User: The target is a pyridoxamine 5'-phosphate oxidase-related FMN-binding protein from Methanosarcinaceae.

Target sequence: MNYDPKKTHLISRIREVLESQSLAGLATSSSDIPYLSLVAFAVTDDLRYILFSTDTNTRKYSNISKNPSISFLIDSRKNADSDLSSAVAITATGHVEWINEQEMDRFKGIFLGKHPQLRDFVDSNTTVLLRADIDKYIVVSNFSKVSELAMSD

Starting minibinder: SNYTPREKANRKRARELSDQVVKLINEINALRLAGKPEGDPAIVAKRAEATELLGQLKEVVEATAREGSPELAKKIKSMLIMAAAKLLFQ

All structures and binding changes here are computed predictions, not laboratory measurements.

What do the binder replacements A85L and K86R do to the strength of the complex?

Reply: They are predicted to weaken it greatly. In the starting baseline, both helix 3 residues rest against target F121, and K86 also forms a salt bridge with target D55 and hydrogen bonds to S124 and T126. The variant cannot be placed reliably. Larger side chains may crowd this patch, but either replacement could be responsible.

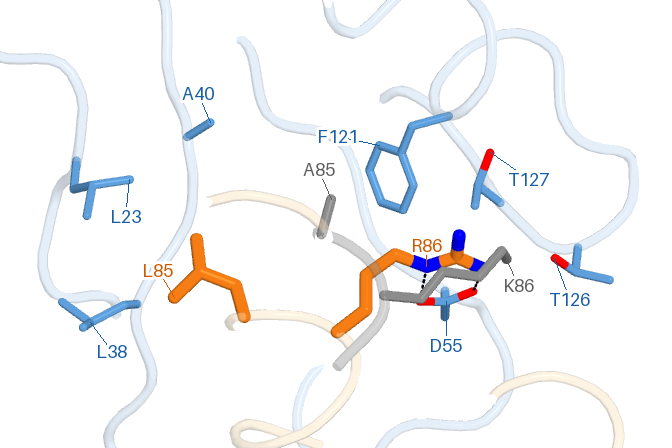
A85L and K86R near target D55, F121 and T126, with old side chains gray, new ones orange and target residues blue. Dashes in these pictures mark polar contacts in a single prediction; the text follows the consensus of the predictions, so the two can differ.

User: What's the binding verdict on L33K, A85S and F89V?

Reply: Unfavorable: much weaker predicted binding. Binder L33, in helix 1, meets target N57, A85 meets target F121, and F89, in helix 3, fills a hydrophobic patch of target L23, L38, V39, A40 and F121. Valine may be too short for that patch, though the variant yields no dependable structure to check.

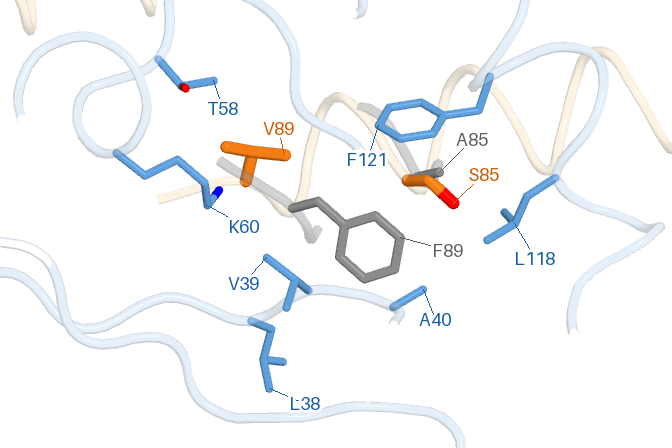
F89V and A85S overlaid on the baseline pose, near target L38, V39 and F121.

User: True or false: G35E with M82T would cost the binder some binding.

Reply: False; it gains predicted binding, and this variant becomes the baseline. Loop residue G35 has no stable contact, whereas glutamate forms a salt bridge with target R59. In helix 3, threonine keeps methionine's contact with target F121 but drops that with D120. Either replacement could supply the gain.

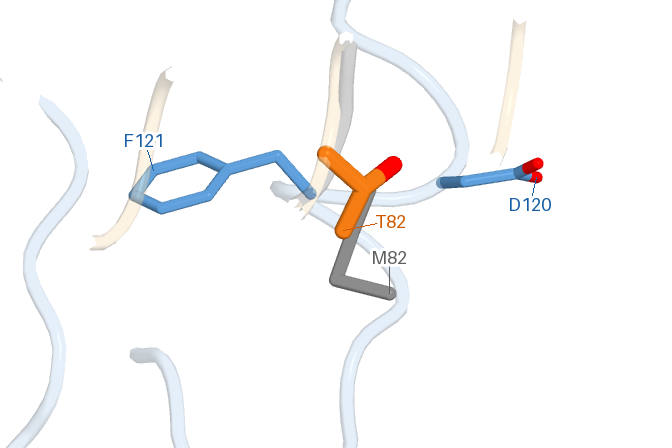
M82T beside target D120 and F121.

User: Is I81L with F89L harmful or helpful?

Reply: Very harmful, according to the prediction. Binder position 81 still touches target Q117. L89 keeps target L38, V39 and a backbone hydrogen bond to K60, but loses L23, A40 and F121. Binder N29 also loses its packing against target T58. The loss cannot be assigned to either leucine alone.

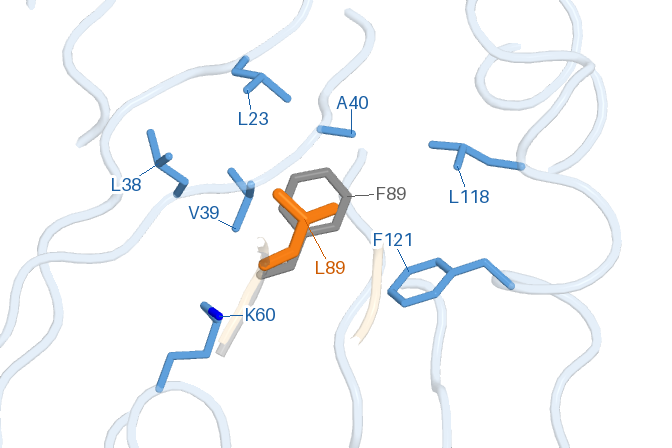
F89L among target L23, L38, V39, A40 and F121.

User: Where does the S78N variant stand relative to the baseline?

Reply: About level in predicted binding, so it is not kept. Binder S78, in helix 3, hydrogen-bonds to target D120, which asparagine only grazes. That bond seems to contribute little.

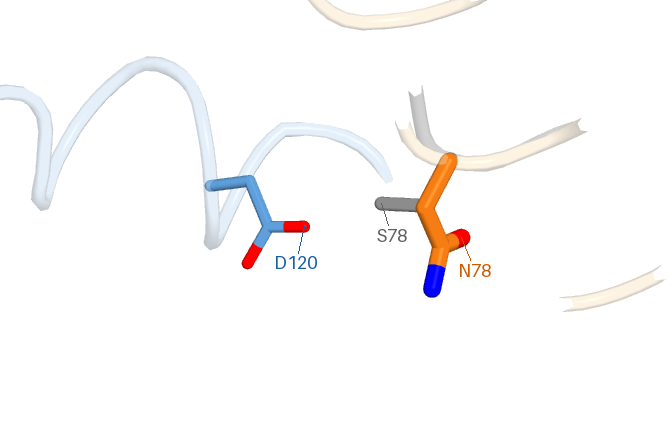
S78N beside target D120.

User: Do E35D and Q90I make this a weaker binder?

Reply: Yes, weaker in the prediction. Aspartate keeps the salt bridge to target R59, and the binder's terminal residue keeps its backbone hydrogen bonds to target Y35 and K60. Elsewhere, binder L33 gains contact with target R59 and binder T82 bonds to target F121's backbone, while binder N29 loses target T58. These mixed shifts do not clearly explain the decline.

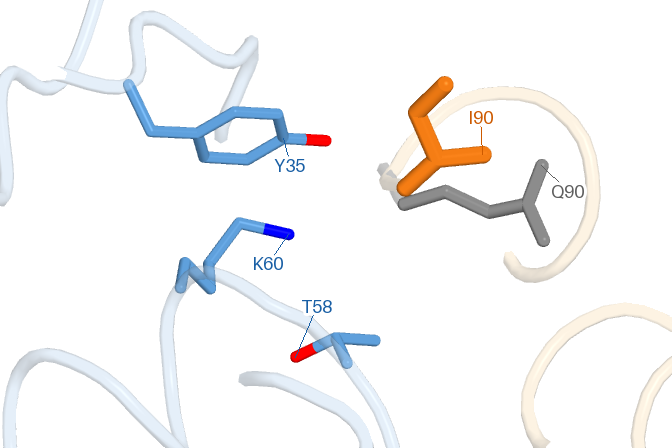
Q90I near target Y35, T58 and K60.

User: What does A85R do to the strength of the complex?

Reply: It is predicted to weaken it sharply. Alanine sits against target F121, and with arginine no reliable binding arrangement emerges. A long, charged side chain probably cannot fit against this hydrophobic surface.

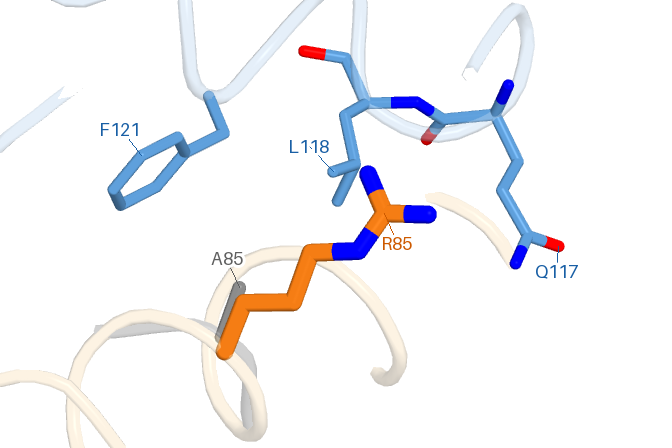
A85R overlaid on the baseline pose, near target Q117, L118 and F121.

User: What's the verdict on E35D with A85G?

Reply: Unfavorable: weaker computed binding. The salt bridge to target R59 survives, but glycine hardly reaches target F121, and binder N29 loses target T58. Removing alanine's methyl group may cost packing and helix stability. However, E35D appears in both this and an earlier weaker variant, so it may contribute.

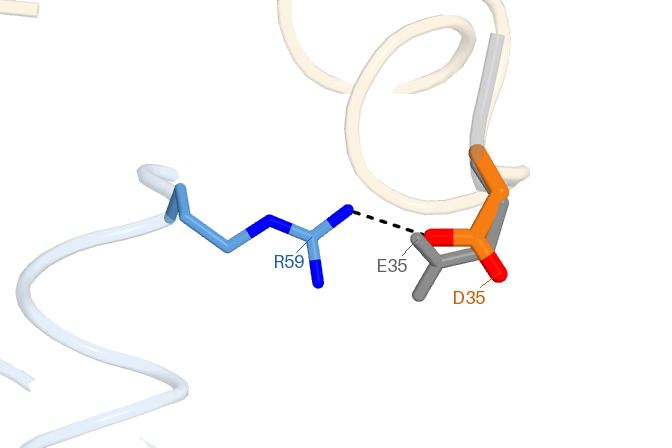
E35D beside target R59.

User: True or false: R32Q would cost the binder some binding.

Reply: False; predicted binding improves, and R32Q joins the baseline. This helix 1 position keeps its backbone hydrogen bond to target R59, while binder E35 loses its salt bridge to that arginine. Removing a positive charge beside R59 plausibly eases repulsion, and the bridge appears dispensable here.

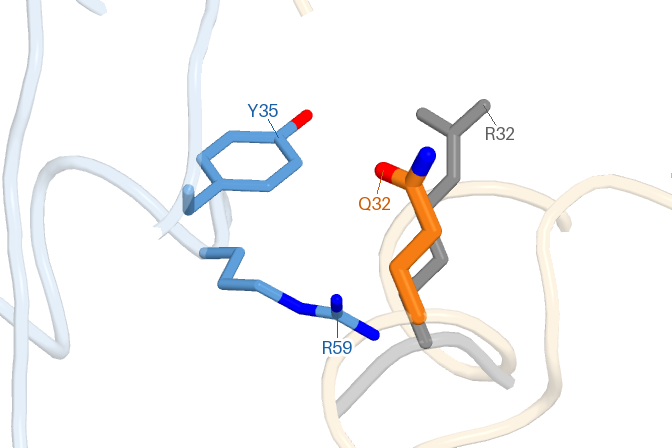
R32Q near target Y35 and R59.

User: Is L33I with S78N harmful or helpful?

Reply: Neither, by the prediction, so the baseline stays. Binder L33 now only skims the target, while isoleucine settles against target T58 and R59, and binder Q32 and E35 also gain packing with R59. Meanwhile, hydrogen bonds from binder 78 to target D120 and from binder Q90 to target Y35 disappear. The effects may be small or may cancel.

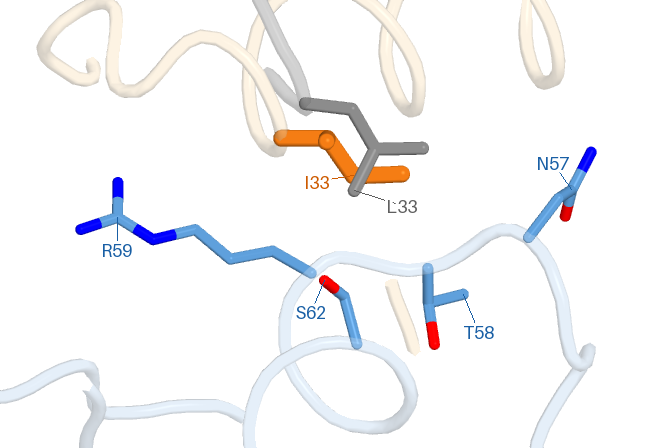
L33I near target N57, T58, R59 and S62.

User: Where does a variant with L33I, F89L and Q90N stand?

Reply: Ahead in predicted binding, and all three replacements enter the baseline. I33 again fits against target T58 and R59, and binder Q32 gains packing with R59. L89 retains target L38, V39 and K60 but gives up L23, A40 and F121. N90 keeps the backbone bond to target K60 and loses the one to Y35.

No single replacement can be credited. Still, leucine is evidently acceptable at 89 here, so the earlier loss with F89L may reflect I81L or the different surrounding residues.

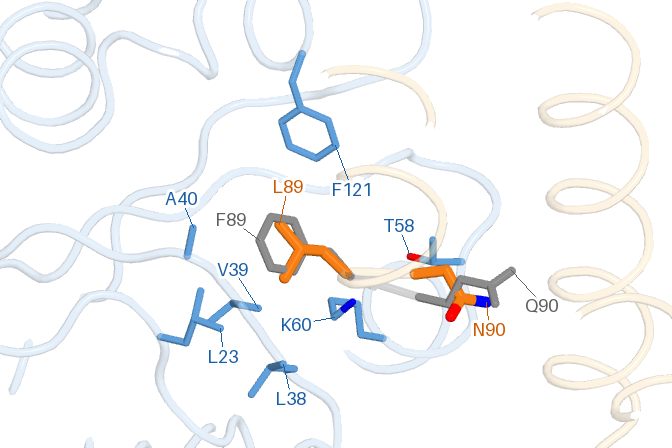
F89L and Q90N near target L38, V39 and K60.

User: Do L88R and N90Q make this a weaker binder?

Reply: Yes, it is expected to be far weaker. In the baseline, L88 of helix 3 lies against target L38 and N90 bonds to target K60; the variant's placement is uncertain. Since earlier baselines tolerate glutamine at 90, a charge at the hydrophobic contact is the likelier cause.

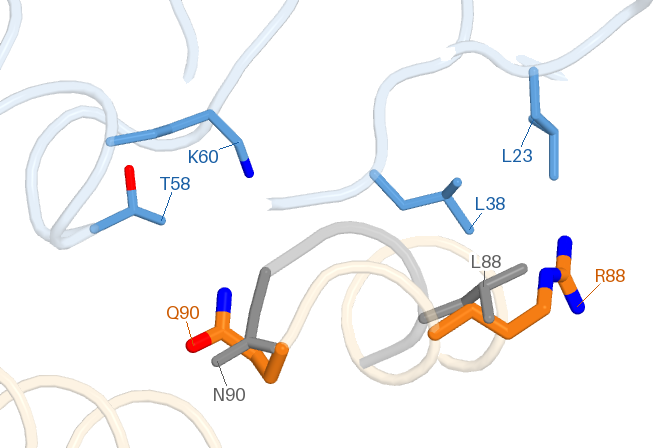
L88R and N90Q overlaid on the baseline pose, near target L23, L38 and K60.

User: What does N26F do to the strength of the complex?

Reply: It greatly weakens the modelled complex. Binder N26, in helix 1, hydrogen-bonds to target N57, whereas phenylalanine can only lean against it. Binder N29 gains a bond to N57's backbone, but binder K86 loses its links to target D55 and T126. The bulky ring seems to disturb a wider polar network.

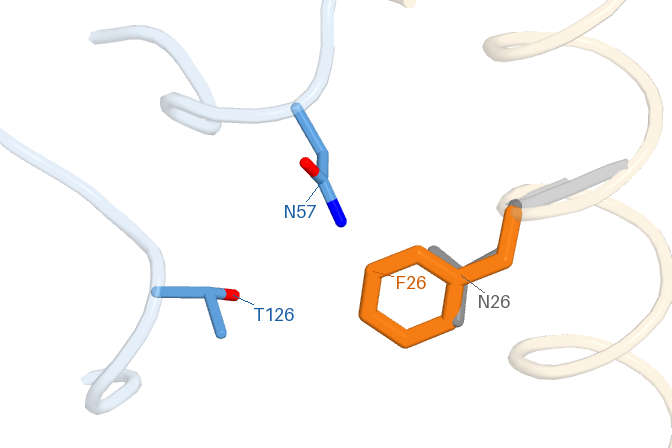
N26F near target N57 and T126.

User: What's the binding verdict on L89Y?

Reply: Unfavorable: much weaker predicted binding. Tyrosine keeps leucine's contacts and adds target L23 and A40, so the contacts do not explain it. Because phenylalanine is tolerated in earlier baselines, the trouble may be burying tyrosine's hydroxyl in a hydrophobic patch.

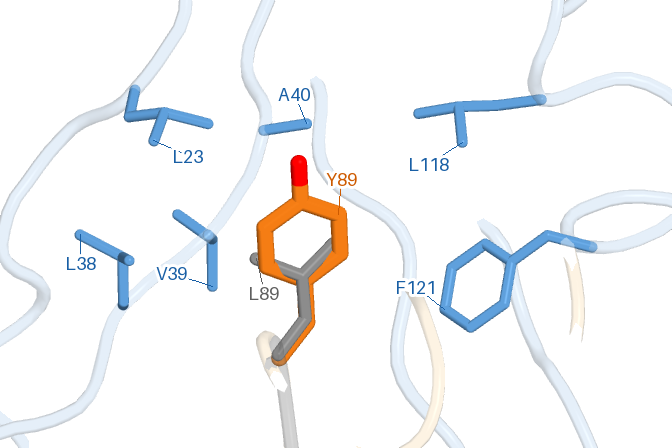
L89Y among target L23, L38, V39 and A40.

User: True or false: N26L with S78Y would cost the binder some binding.

Reply: True, a large loss is predicted. Their hydrogen bonds to target N57 and D120 give way to glancing contacts. Binder N29 switches its bond to N57's backbone, and binder K86 again loses target D55 and T126. The resemblance to N26F points toward position 26, though S78Y may add to the damage.

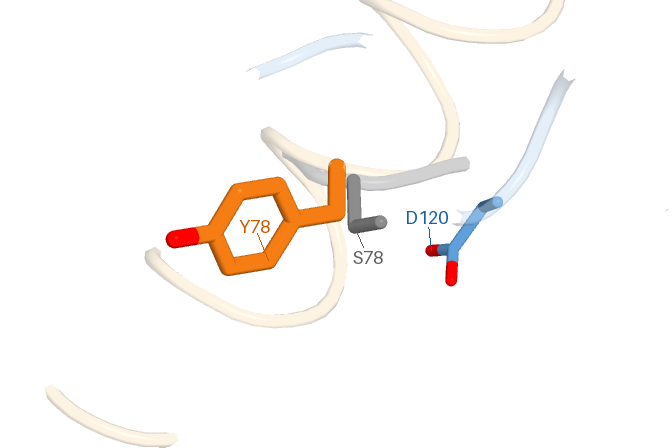
S78Y beside target D120.

User: Is I33D with S78R harmful or helpful?

Reply: Very harmful, the prediction suggests. Aspartate gives up isoleucine's packing against target T58 and R59. Arginine replaces serine's hydrogen bond to target D120 with a salt bridge, but approaches the similarly charged target R119. Binder L89 gains target F121, while binder N29 and K86 lose target T58 and T126, respectively. Lost packing and repulsion could both outweigh the new bridge.

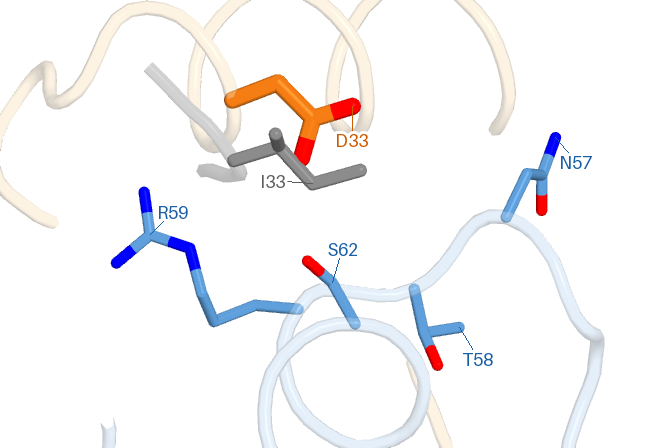
I33D near target T58 and R59.

User: Where does the variant with I33L and L89E stand?

Reply: Far behind the baseline in computed binding. L33 keeps target T58 but loses R59. E89 trades target L38 for F121 and hydrogen-bonds to the backbone of target A40. Binder Q32 and N90 lose their backbone bonds to target R59 and K60, although binder L88 and N90 pick up target L23 and Y35. Burying glutamate's charge is probably costly, but its effect is not isolated.

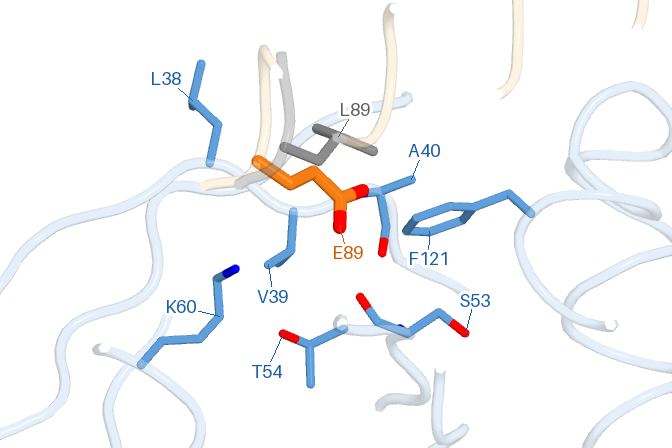
L89E near target V39, A40, K60 and F121.

User: Does L88F make this a weaker binder?

Reply: Yes, weaker as modelled. Phenylalanine keeps leucine's contact with target L38 and adds L23. The contacts offer no clear reason for the decline, though the larger ring may fit less comfortably.

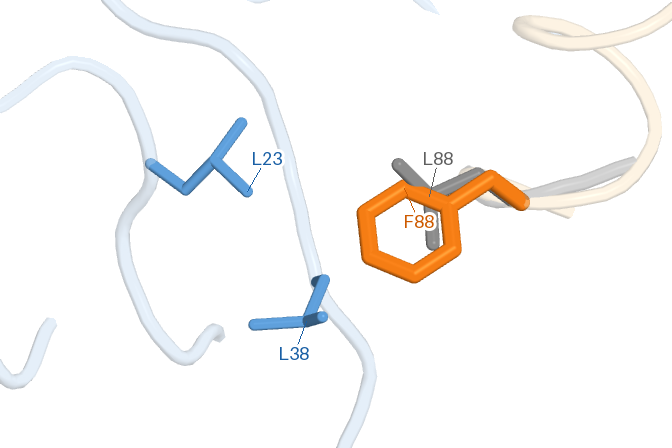
L88F beside target L23 and L38.

User: Which design is best overall?

Reply: The baseline carrying R32Q, L33I, G35E, M82T, F89L and Q90N. It is predicted to bind far better than the starting design, with a confidently modelled interface.

Final sequence: SNYTPREKANRKRARELSDQVVKLINEINALQIAEKPEGDPAIVAKRAEATELLGQLKEVVEATAREGSPELAKKIKSMLITAAAKLLLN

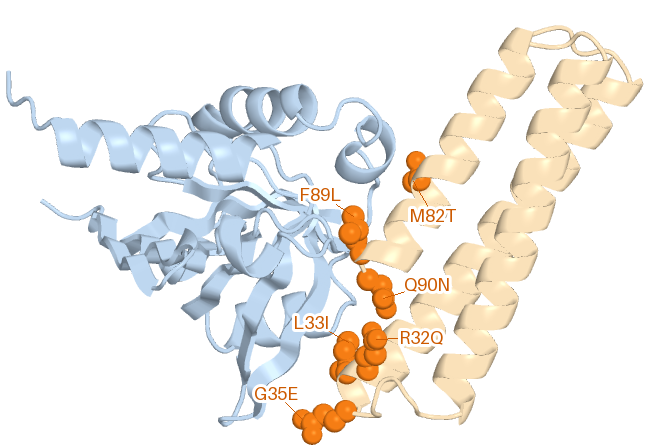
The whole final complex, with the target pale blue, the binder pale orange and side chains that differ from the start as orange spheres.

User: What does this target want from a binder?

Reply: The predictions favor well-fitted hydrophobic side chains at the end of helix 3, with binder L88 and L89 covering target L38 and V39. Phenylalanine also serves at 89, and leucine's showing depends on its companions. Nearby, they favor a small alanine at 85, with binder T82 against target F121 and binder I81 against target Q117.

On the polar side, they favor binder N26 and N29 bonding to target N57, and binder K86 reaching target D55 and T126. Around target T58 and R59, neutral glutamine beats arginine at binder 32, accompanied in the best design by I33 and E35. Binder 90 holds target K60 through a backbone bond, and binder 78 accepts serine or asparagine.

The predictions argue against arginine at 85, phenylalanine at 26 or 88, and tyrosine at 89. Combined replacements also cast doubt on leucine at 26, aspartate at 35, and charges at 33, 88 or 89. Extra contacts alone do not ensure better predicted binding; a side chain's size and polarity must suit its site.